Mutating an antibody Fv against a YwqK family antitoxin

The target is a YwqK family toxin-antitoxin system antitoxin from Mucilaginibacter sp. PPCGB 2223, possibly one domain of it: MEGVNTIANHNFNGISRHYFESGKIKSIENIADGKANGEVRNFREDGTIEGVQHYVNGAREGRQVVYFETGKIKVDANYKGGQPDGEVKIYNEDGTLFGIKIYKDGQEMSRQKF

The starting Fv, numbered sequentially along each chain: VH: EVQLLESGPELVRLGASVKVSCKASGYNFTDDYIYWVKQSHGKSLEWIGYIFVIADLTSYNQKFKGKATLTVDKSSSTAFMHLNSLTSEDSAVYYCAREDFSGSAGGYPEYWGQGTSVTVSS VL: DIVMTQAAPSVPVTPGESVSISCRSSKSLKSINGKNSLYWFLQRPGQSPQLLIYRASTRFSGVPDRFSGSGSGTAFTLRISKVEAEDVGVYYCMQEKEVPFTFGGGTKLDVK

Structure prediction before any mutation:
């Protein structure tokens, strides 16, 4: 599996890992046909998880989550066809809601801050 | 201390493009919204759009969609606004402004750059 | 788009007097949590805008007590008591409830 996918990079299927210059893991990406497909995880250089996104054929699709360094949710967004669509919820570090934005076709329509 | 330093004045010809930069210092750039605002001479302020850096979210005033493109370079803590196909109506001062998501006052454009003058000449 | 209207383009004032600057919106700026997404900025000559009031009535840190905001829904007022010479400039209201975010036309405070 690994050797074949390495030879055909533009058709790569599998897990792609990227690293900071320090050697620490920066991202873990699921790839199909050389494009992100499935879950993508991103990390800060201190090793804490920064975010989780989902992709279909190279485009963001469904839920995207960004985390505080504590592991609590900071941003909870919805994507459709590579663009924000629906609610984007933003949280304070204590878990209370900071705000909600409403997106349609990649464009913010309205917001509320608490 | 939070500072936003914009690039210097631009004199450009009709139909050309210009890229204005906004370099942030003194805070965690990735937690912010970076807003862009236009002010034509003797006129009010017009919101162009924003980029929410950590979430990779952008939004544009429909009036500027196709005219302005907003990007960031996280490694240099710099936001960019690219204006294309310039006309005399694009001559203005352009501000970047920071909306601090992590601030105690709860997210509003509290810090502004000094402004970048763009003059479009025939 | 929500239209923000500042009916007075200019207001003359003598130092030590009080003044009010009005702003109206074409739609209610009141959210379900009761807060109004209304901001006031001052732009002094040759400077960038600076924040004075957010959520219609809350002073930004470091803004003197002589500045106060009031109003709700579609009608808002910025009051400046005991005007000082440094208060000269153009005052803008802004809404942040719906995209595109919009500013009022500005009210110039002529301090003399």
């Amino acid at each position: 599996m690994e050797g074949v996918n390495t030879i055909a990079n533009h058709n790569f299927n599998g897990i792609s890992r990227h690293y900071f210059e320090s050697g620490k893991i920066k991202s873990i990406e699921n790839i199909a046909d050389g494009k992100a497909n499935g879950e993508v995880r991103n990390f800060r250089e201190d090793g804490t998880i920064e975010g989780v996104q989902h992709y279909v054929n190279g485009a963001r699709e469904g839920r995207q989550v960004v985390y505080f360094e504590t592991g609590k949710i900071k941003v909870d967004a919805n994507y459709k066809g590579g663009q924000p669509d629906g609610e984007v919820k933003i949280y304070n570090e204590d878990g209370t809601l900071f705000g909600i934005k409403i997106y349609k076709d990649g464009q913010e329509m309205s917001r509320q801050k608490f | 201390e939070v500072q936003l330093l914009e690039s210097g004045p631009e004199l450009v010809r009709l139909g050309a493009s210009v890229k204005v930069s906004c370099k942030a210092s003194g805070y965690n750039f990735t937690d912010d919204y970076i807003y862009w605002v236009k002010q034509s001479h003797g006129k009010s302020l017009e919101w162009i759009g924003y980029i929410f850096v950590i979430a990779d979210l952008t939004s544009y005033n429909q009036k500027f969609k196709g005219k302005a493109t907003l990007t960031v370079d996280k490694s240099s803590s710099t936001a960019f606004m690219h204006l294309n196909s310039l006309t005399s109506e694009d001559s203005a001062v352009y501000y970047c402004a920071r909306e601090d998501f992590s601030g105690s006052a709860g997210g509003y454009p509290e810090y502004w750059g000094q402004g970048t003058s763009v003059t479009v000449s025939s | 788009d929500i239209v923000m209207t500042q009916a007075a383009p200019s207001v003359p004032v003598t130092p030590g007097e009080s003044v009010s600057i009005s702003c109206r919106s074409s739609k209610s700026l009141k959210s379900i949590n009761g807060k109004n997404s209304l901001y006031w900025f001052l732009q002094r000559p040759g400077q960038s805008p600076q924040l004075l009031i957010y959520r219609a009535s809350t002073r930004f840190s470091g803004v003197p007590d002589r500045f106060s905001g009031s109003g709700s829904g579609t009608a808002f007022t910025l009051r400046i008591s005991k005007v000082e010479a440094e208060d000269v400039g153009v005052y803008y209201c802004m809404q942040e409830k719906e995209v595109p975010f919009t500013f009022g036309g500005g009210t110039k405070l002529d301090v003399k």

All structures and binding effects here are predictions; nothing is measured.

The first trial is heavy A55L, in CDR-H2, where alanine only grazes target R60, V66, V75 and Y79. After A55L, the predicted affinity is higher, and this design becomes the template. Leucine lies loosely against target V66, V75, A77 and Y79. It probably fills this hydrophobic patch better, though the light contacts explain little.

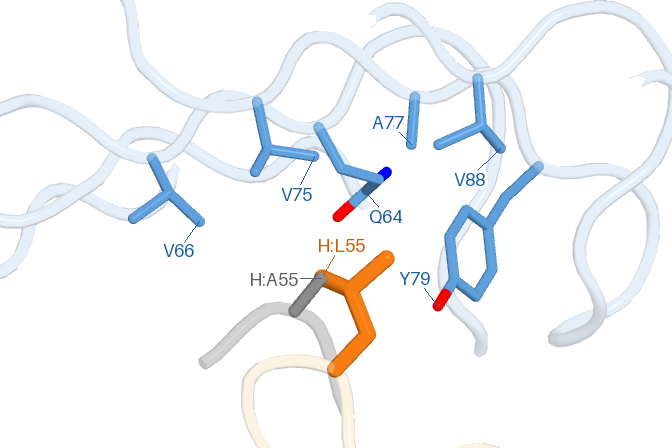
Heavy A55L near target V66, V75, A77 and Y79, with the old side chain gray, the new one orange and the target blue. Dashes in these pictures mark polar contacts in a single prediction; the text follows the consensus of the predictions, so the two can differ.

Next is heavy F101Y in CDR-H3, whose phenylalanine rests on target I90 and F98. For F101Y, the model expects binding to hold, so the template stays. Tyrosine keeps only I90, and its hydroxyl finds no partner.

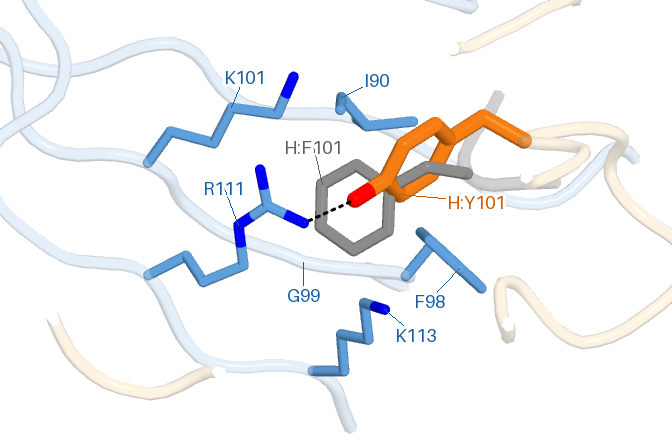
Heavy F101Y near target I90 and F98.

The third trial combines heavy L57M with light N33T and E96D. Heavy L57 lies against target P84 and Y103, light N33 hydrogen-bonds to the target K113 backbone, and light E96 forms salt bridges with target R111 and K113. Here is the call for the trio: predicted binding is up, and all three enter the template. Methionine also reaches target V88, threonine bonds to the target F114 backbone instead, and aspartate keeps the salt bridges while adding a backbone hydrogen bond to R111. Heavy D56 also pairs with target R60. A closer fit with charge preserved may explain the gain, but no mutation is isolated.

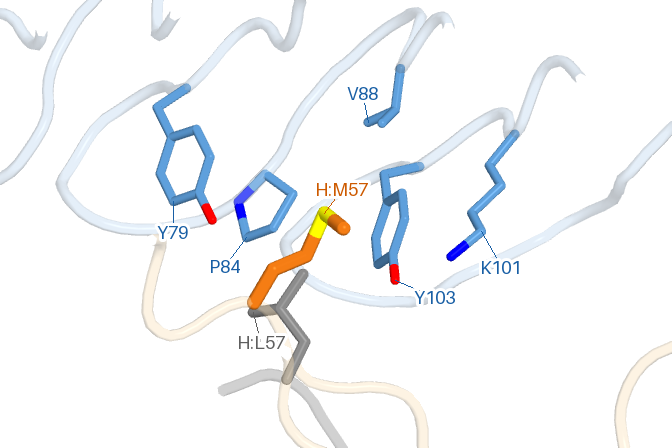
Heavy L57M near target P84, V88 and Y103.

Heavy Y50M comes with light Y39G. The heavy tyrosine hydrogen-bonds to target K101, Y103 and E108, the light one to target K113. After these mutations, the predicted affinity is far lower, and both are dropped. Methionine leans on target E108 and R111, while glycine makes no lasting contact. The missing hydroxyls are the likely cost.

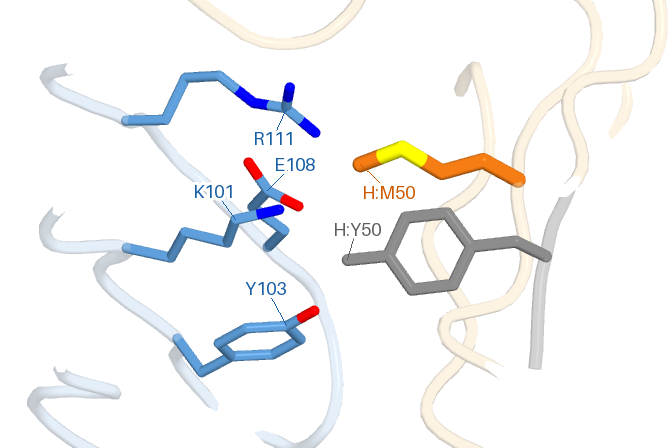
Heavy Y50M near target K101, Y103, E108 and R111.

Heavy Y50I changes that same hydrogen-bonding tyrosine alone. For Y50I, the model expects binding to fall steeply, so the template is unchanged. Isoleucine only skims target E108 and R111. This charged site seems to need a hydroxyl held out on a ring, which neither isoleucine nor methionine offers.

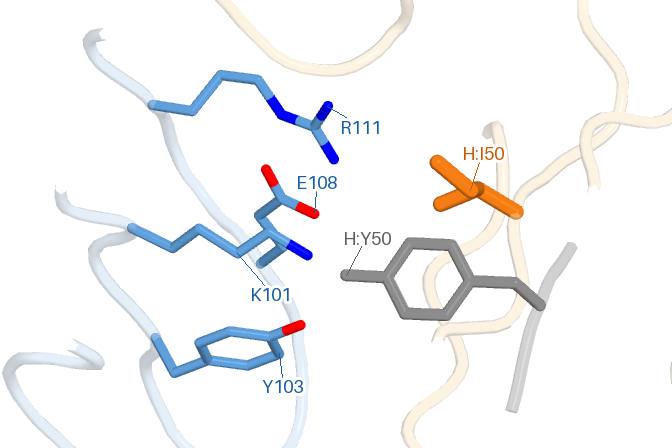
Heavy Y50I near target K101, Y103, E108 and R111.

The sixth trial joins heavy D31Y and G103A with light D96Q. Heavy D31 sits near the like-charged target E50, heavy G103 has no stable contact, and light D96 pairs with target R111 and K113. Here is the call for this set: predicted binding is sharply down, and none is kept. Tyrosine bonds to target R44 and E50 and covers V66 and K74, while alanine brushes target N92. Glutamine turns the salt bridges into neutral hydrogen bonds, which plausibly outweighs the new contacts, though the blame may be shared.

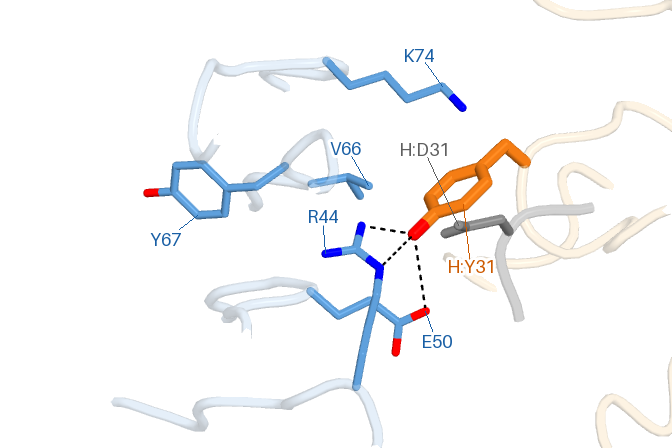
Heavy D31Y near target R44, E50, V66 and K74.

Heavy F52Y alters a CDR-H2 ring that rests on target V75. After F52Y, the modelled affinity is higher, and the mutation joins the template. Tyrosine rests on the same valine, so the contacts do not explain the gain.

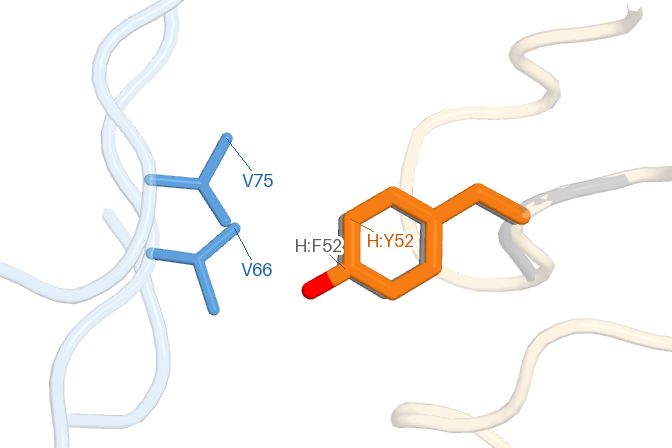
Heavy F52Y near target V66 and V75.

Heavy T58V and S102Y are tried with light F101M. The threonine makes a backbone hydrogen bond to target Y103, the serine grazes target F68 and K74, and the phenylalanine lies against target R111. For this combination, the model expects binding to hold, and the template stays. Tyrosine settles onto F68, but position 58 loses its bond and methionine scarcely meets R111. Gains and losses may cancel.

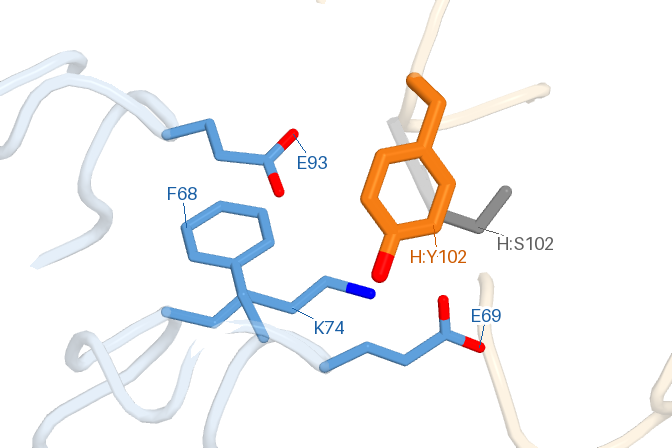
Heavy S102Y near target F68 and K74, with the old binder overlaid on the new pose.

The ninth trial makes heavy D31N and D56N with light I32V. In the current template, the aspartates form salt bridges with target K74 and R60 respectively, and the isoleucine contacts target F114. Here is the call for these three: predicted binding is down, so they are set aside. Heavy N31 keeps a hydrogen bond to K74, heavy N56 hardly reaches R60, and valine loses F114. Weaker charge pairing and lost packing could both contribute.

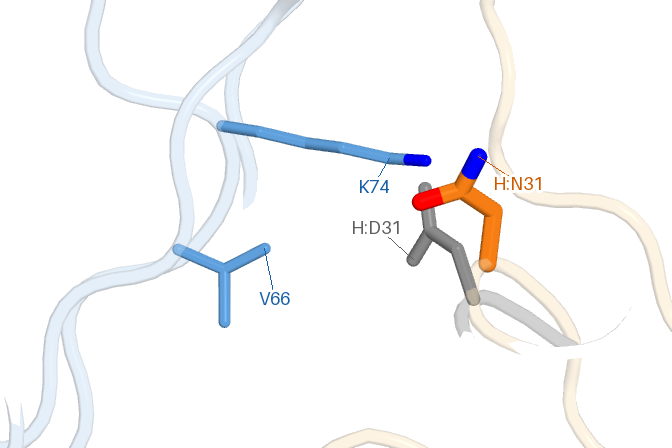
Heavy D31N near target V66 and K74.

Next come heavy Y52A, S59D and A105F. The tyrosine covers target V75, the serine hydrogen-bonds to target E108, and the alanine skims target F98. After these mutations, the predicted affinity is much lower, and the template stands. Phenylalanine spreads across target I90, F98, K101, R111 and K113, but position 52 loses contact and aspartate faces the negative E108. The gap and the repulsion probably outweigh the added packing.

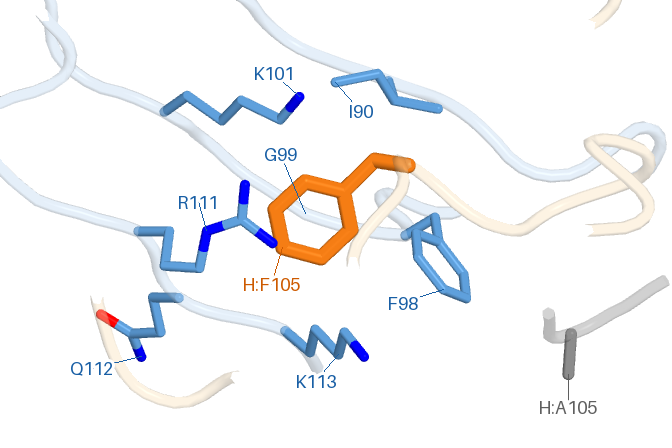
Heavy A105F near target I90, F98, K101, R111 and K113, with the old binder overlaid on the new pose.

Heavy Y50E, Y52W and D56Y all fall in CDR-H2. Y50 bonds to target K101, Y103 and E108, Y52 covers target V75, and D56 pairs with target R60. For this set, the model expects binding to fall, and it is discarded. Glutamate forms salt bridges with target K101 and R111 but sits near E108. Tryptophan reaches target V75 and I90, while the new tyrosine only grazes R60. Losing the hydroxyl at 50 and the charge at 56 may cost more than the new contacts return.

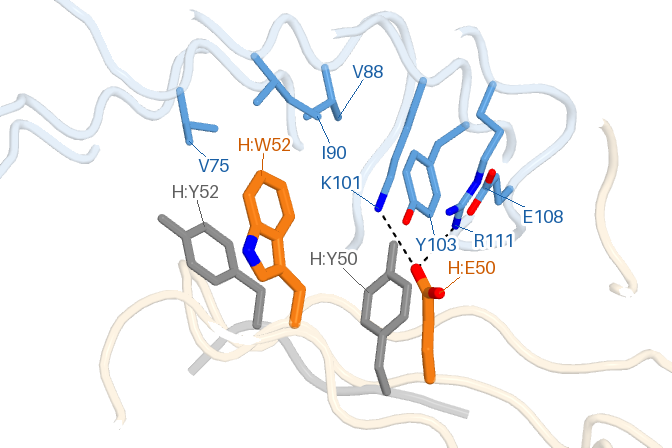
Heavy Y50E and Y52W near target V75, I90, K101, E108 and R111.

The twelfth trial pairs heavy N28T with heavy F101I. The asparagine brushes target E50, while the phenylalanine now lies against target K74 and I90, with a backbone hydrogen bond to K74. Here is the call for the pair: predicted binding is flat, and the template stays. Threonine has no lasting contact, and isoleucine just skims K74. Together with F101Y, this suggests that heavy 101 tolerates change.

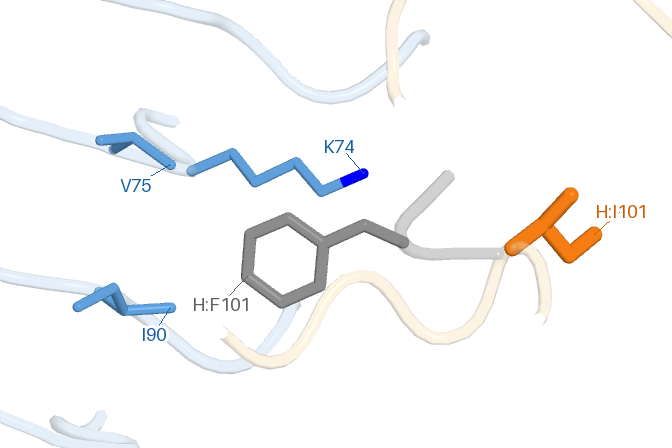
Heavy F101I near target K74, V75 and I90.

Heavy G106F, in CDR-H3, comes with light S37F, in CDR-L1. The glycine grazes target F98 and the serine target K113. After these mutations, the computed affinity is higher, and both enter the template. Heavy F106 contacts target I90, F98, K101, R111 and K113, while light F37 lies against K113. The rings probably fill unused space beside hydrophobic residues and long basic side chains. A105F reached much the same patch, but alongside mutations that removed contacts.

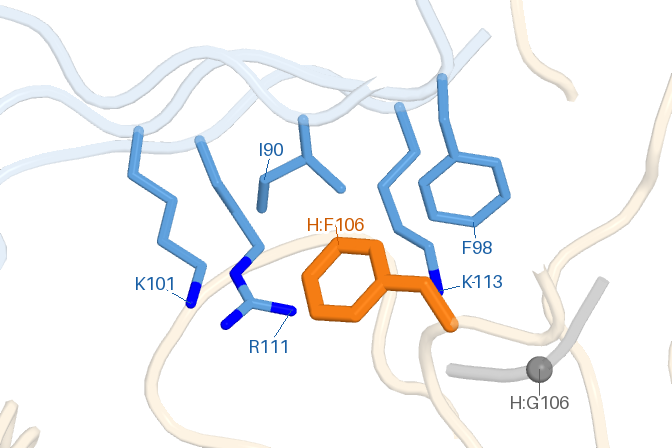
Heavy G106F near target I90, F98, K101, R111 and K113.

Heavy I54F is paired with light K97I. The isoleucine contacts target E50 and V66 and makes a backbone hydrogen bond to R60, while the lysine brushes target R111. For this pair, the model expects binding to rise, and both are carried forward. Phenylalanine keeps those contacts and extends to target N42 and Q53, while light I97 only skims target R111 and K113. Heavy D31 loses its salt bridge and heavy Y52 its packing. Broader coverage by the ring, or removal of a positive charge near basic residues, could explain the gain.

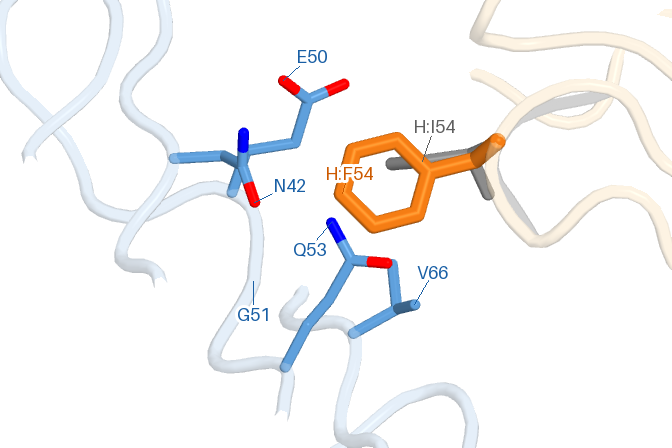
Heavy I54F near target N42, E50, Q53 and V66.

Heavy F54M, L55N and G107A follow. F54 covers target N42, E50, Q53 and V66, L55 now packs against target Q53, Q64, V66 and Y79, and G107 grazes target F98. Here is the call for these mutations: predicted binding is far down, and none is kept. Methionine retains only E50 and V66, asparagine only a backbone bond to Y79, and alanine adds little. Lost hydrophobic coverage is the likely cause, consistent with the earlier gain from A55L.

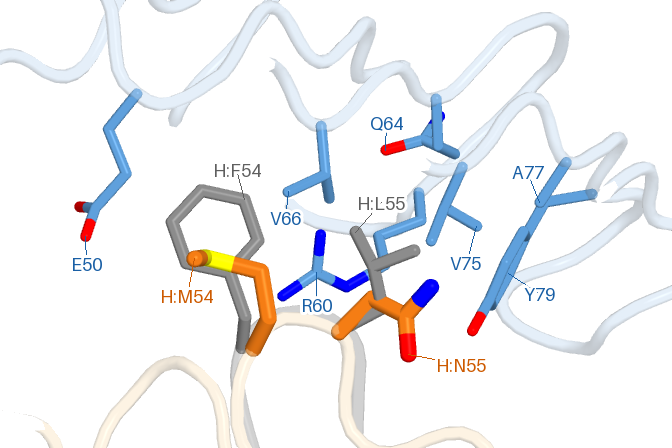
Heavy F54M and L55N near target E50, R60, Q64, V66 and Y79.

The best design carries heavy F52Y, I54F, A55L, L57M and G106F with light N33T, S37F, E96D and K97I. It is predicted to bind far better than the start, with a confidently modelled interface: VH: EVQLLESGPELVRLGASVKVSCKASGYNFTDDYIYWVKQSHGKSLEWIGYIYVFLDMTSYNQKFKGKATLTVDKSSSTAFMHLNSLTSEDSAVYYCAREDFSGSAFGYPEYWGQGTSVTVSS VL: DIVMTQAAPSVPVTPGESVSISCRSSKSLKSITGKNFLYWFLQRPGQSPQLLIYRASTRFSGVPDRFSGSGSGTAFTLRISKVEAEDVGVYYCMQDIEVPFTFGGGTKLDVK

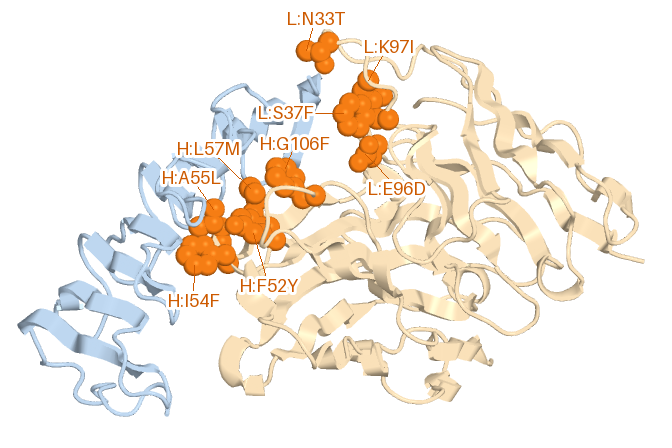
The final complex, with the target pale blue, the binder pale orange and side chains that differ from the start as orange spheres.

Against this target, the predictions favor bulky hydrophobic side chains on the exposed strands: phenylalanine at heavy 54 and leucine at heavy 55 around target V66 and Y79, and methionine at heavy 57 by target P84, V88 and Y103. They also favor tyrosine at heavy 52, phenylalanine at heavy 106 over target I90 and F98, and phenylalanine at light 37 against target K113. Apart from heavy 52 and 55, these choices are tested only in combination.

Among polar contacts, the clearest predicted need is tyrosine at heavy 50, facing target K101, Y103 and E108. Acidic residues appear to suit heavy 56, opposite target R60, and light 96, beside target R111 and K113. The predictions argue against replacing that tyrosine, neutralizing those acids, shrinking the side chains at heavy 52 and 54, making heavy 55 polar, or placing a negative charge beside target E108.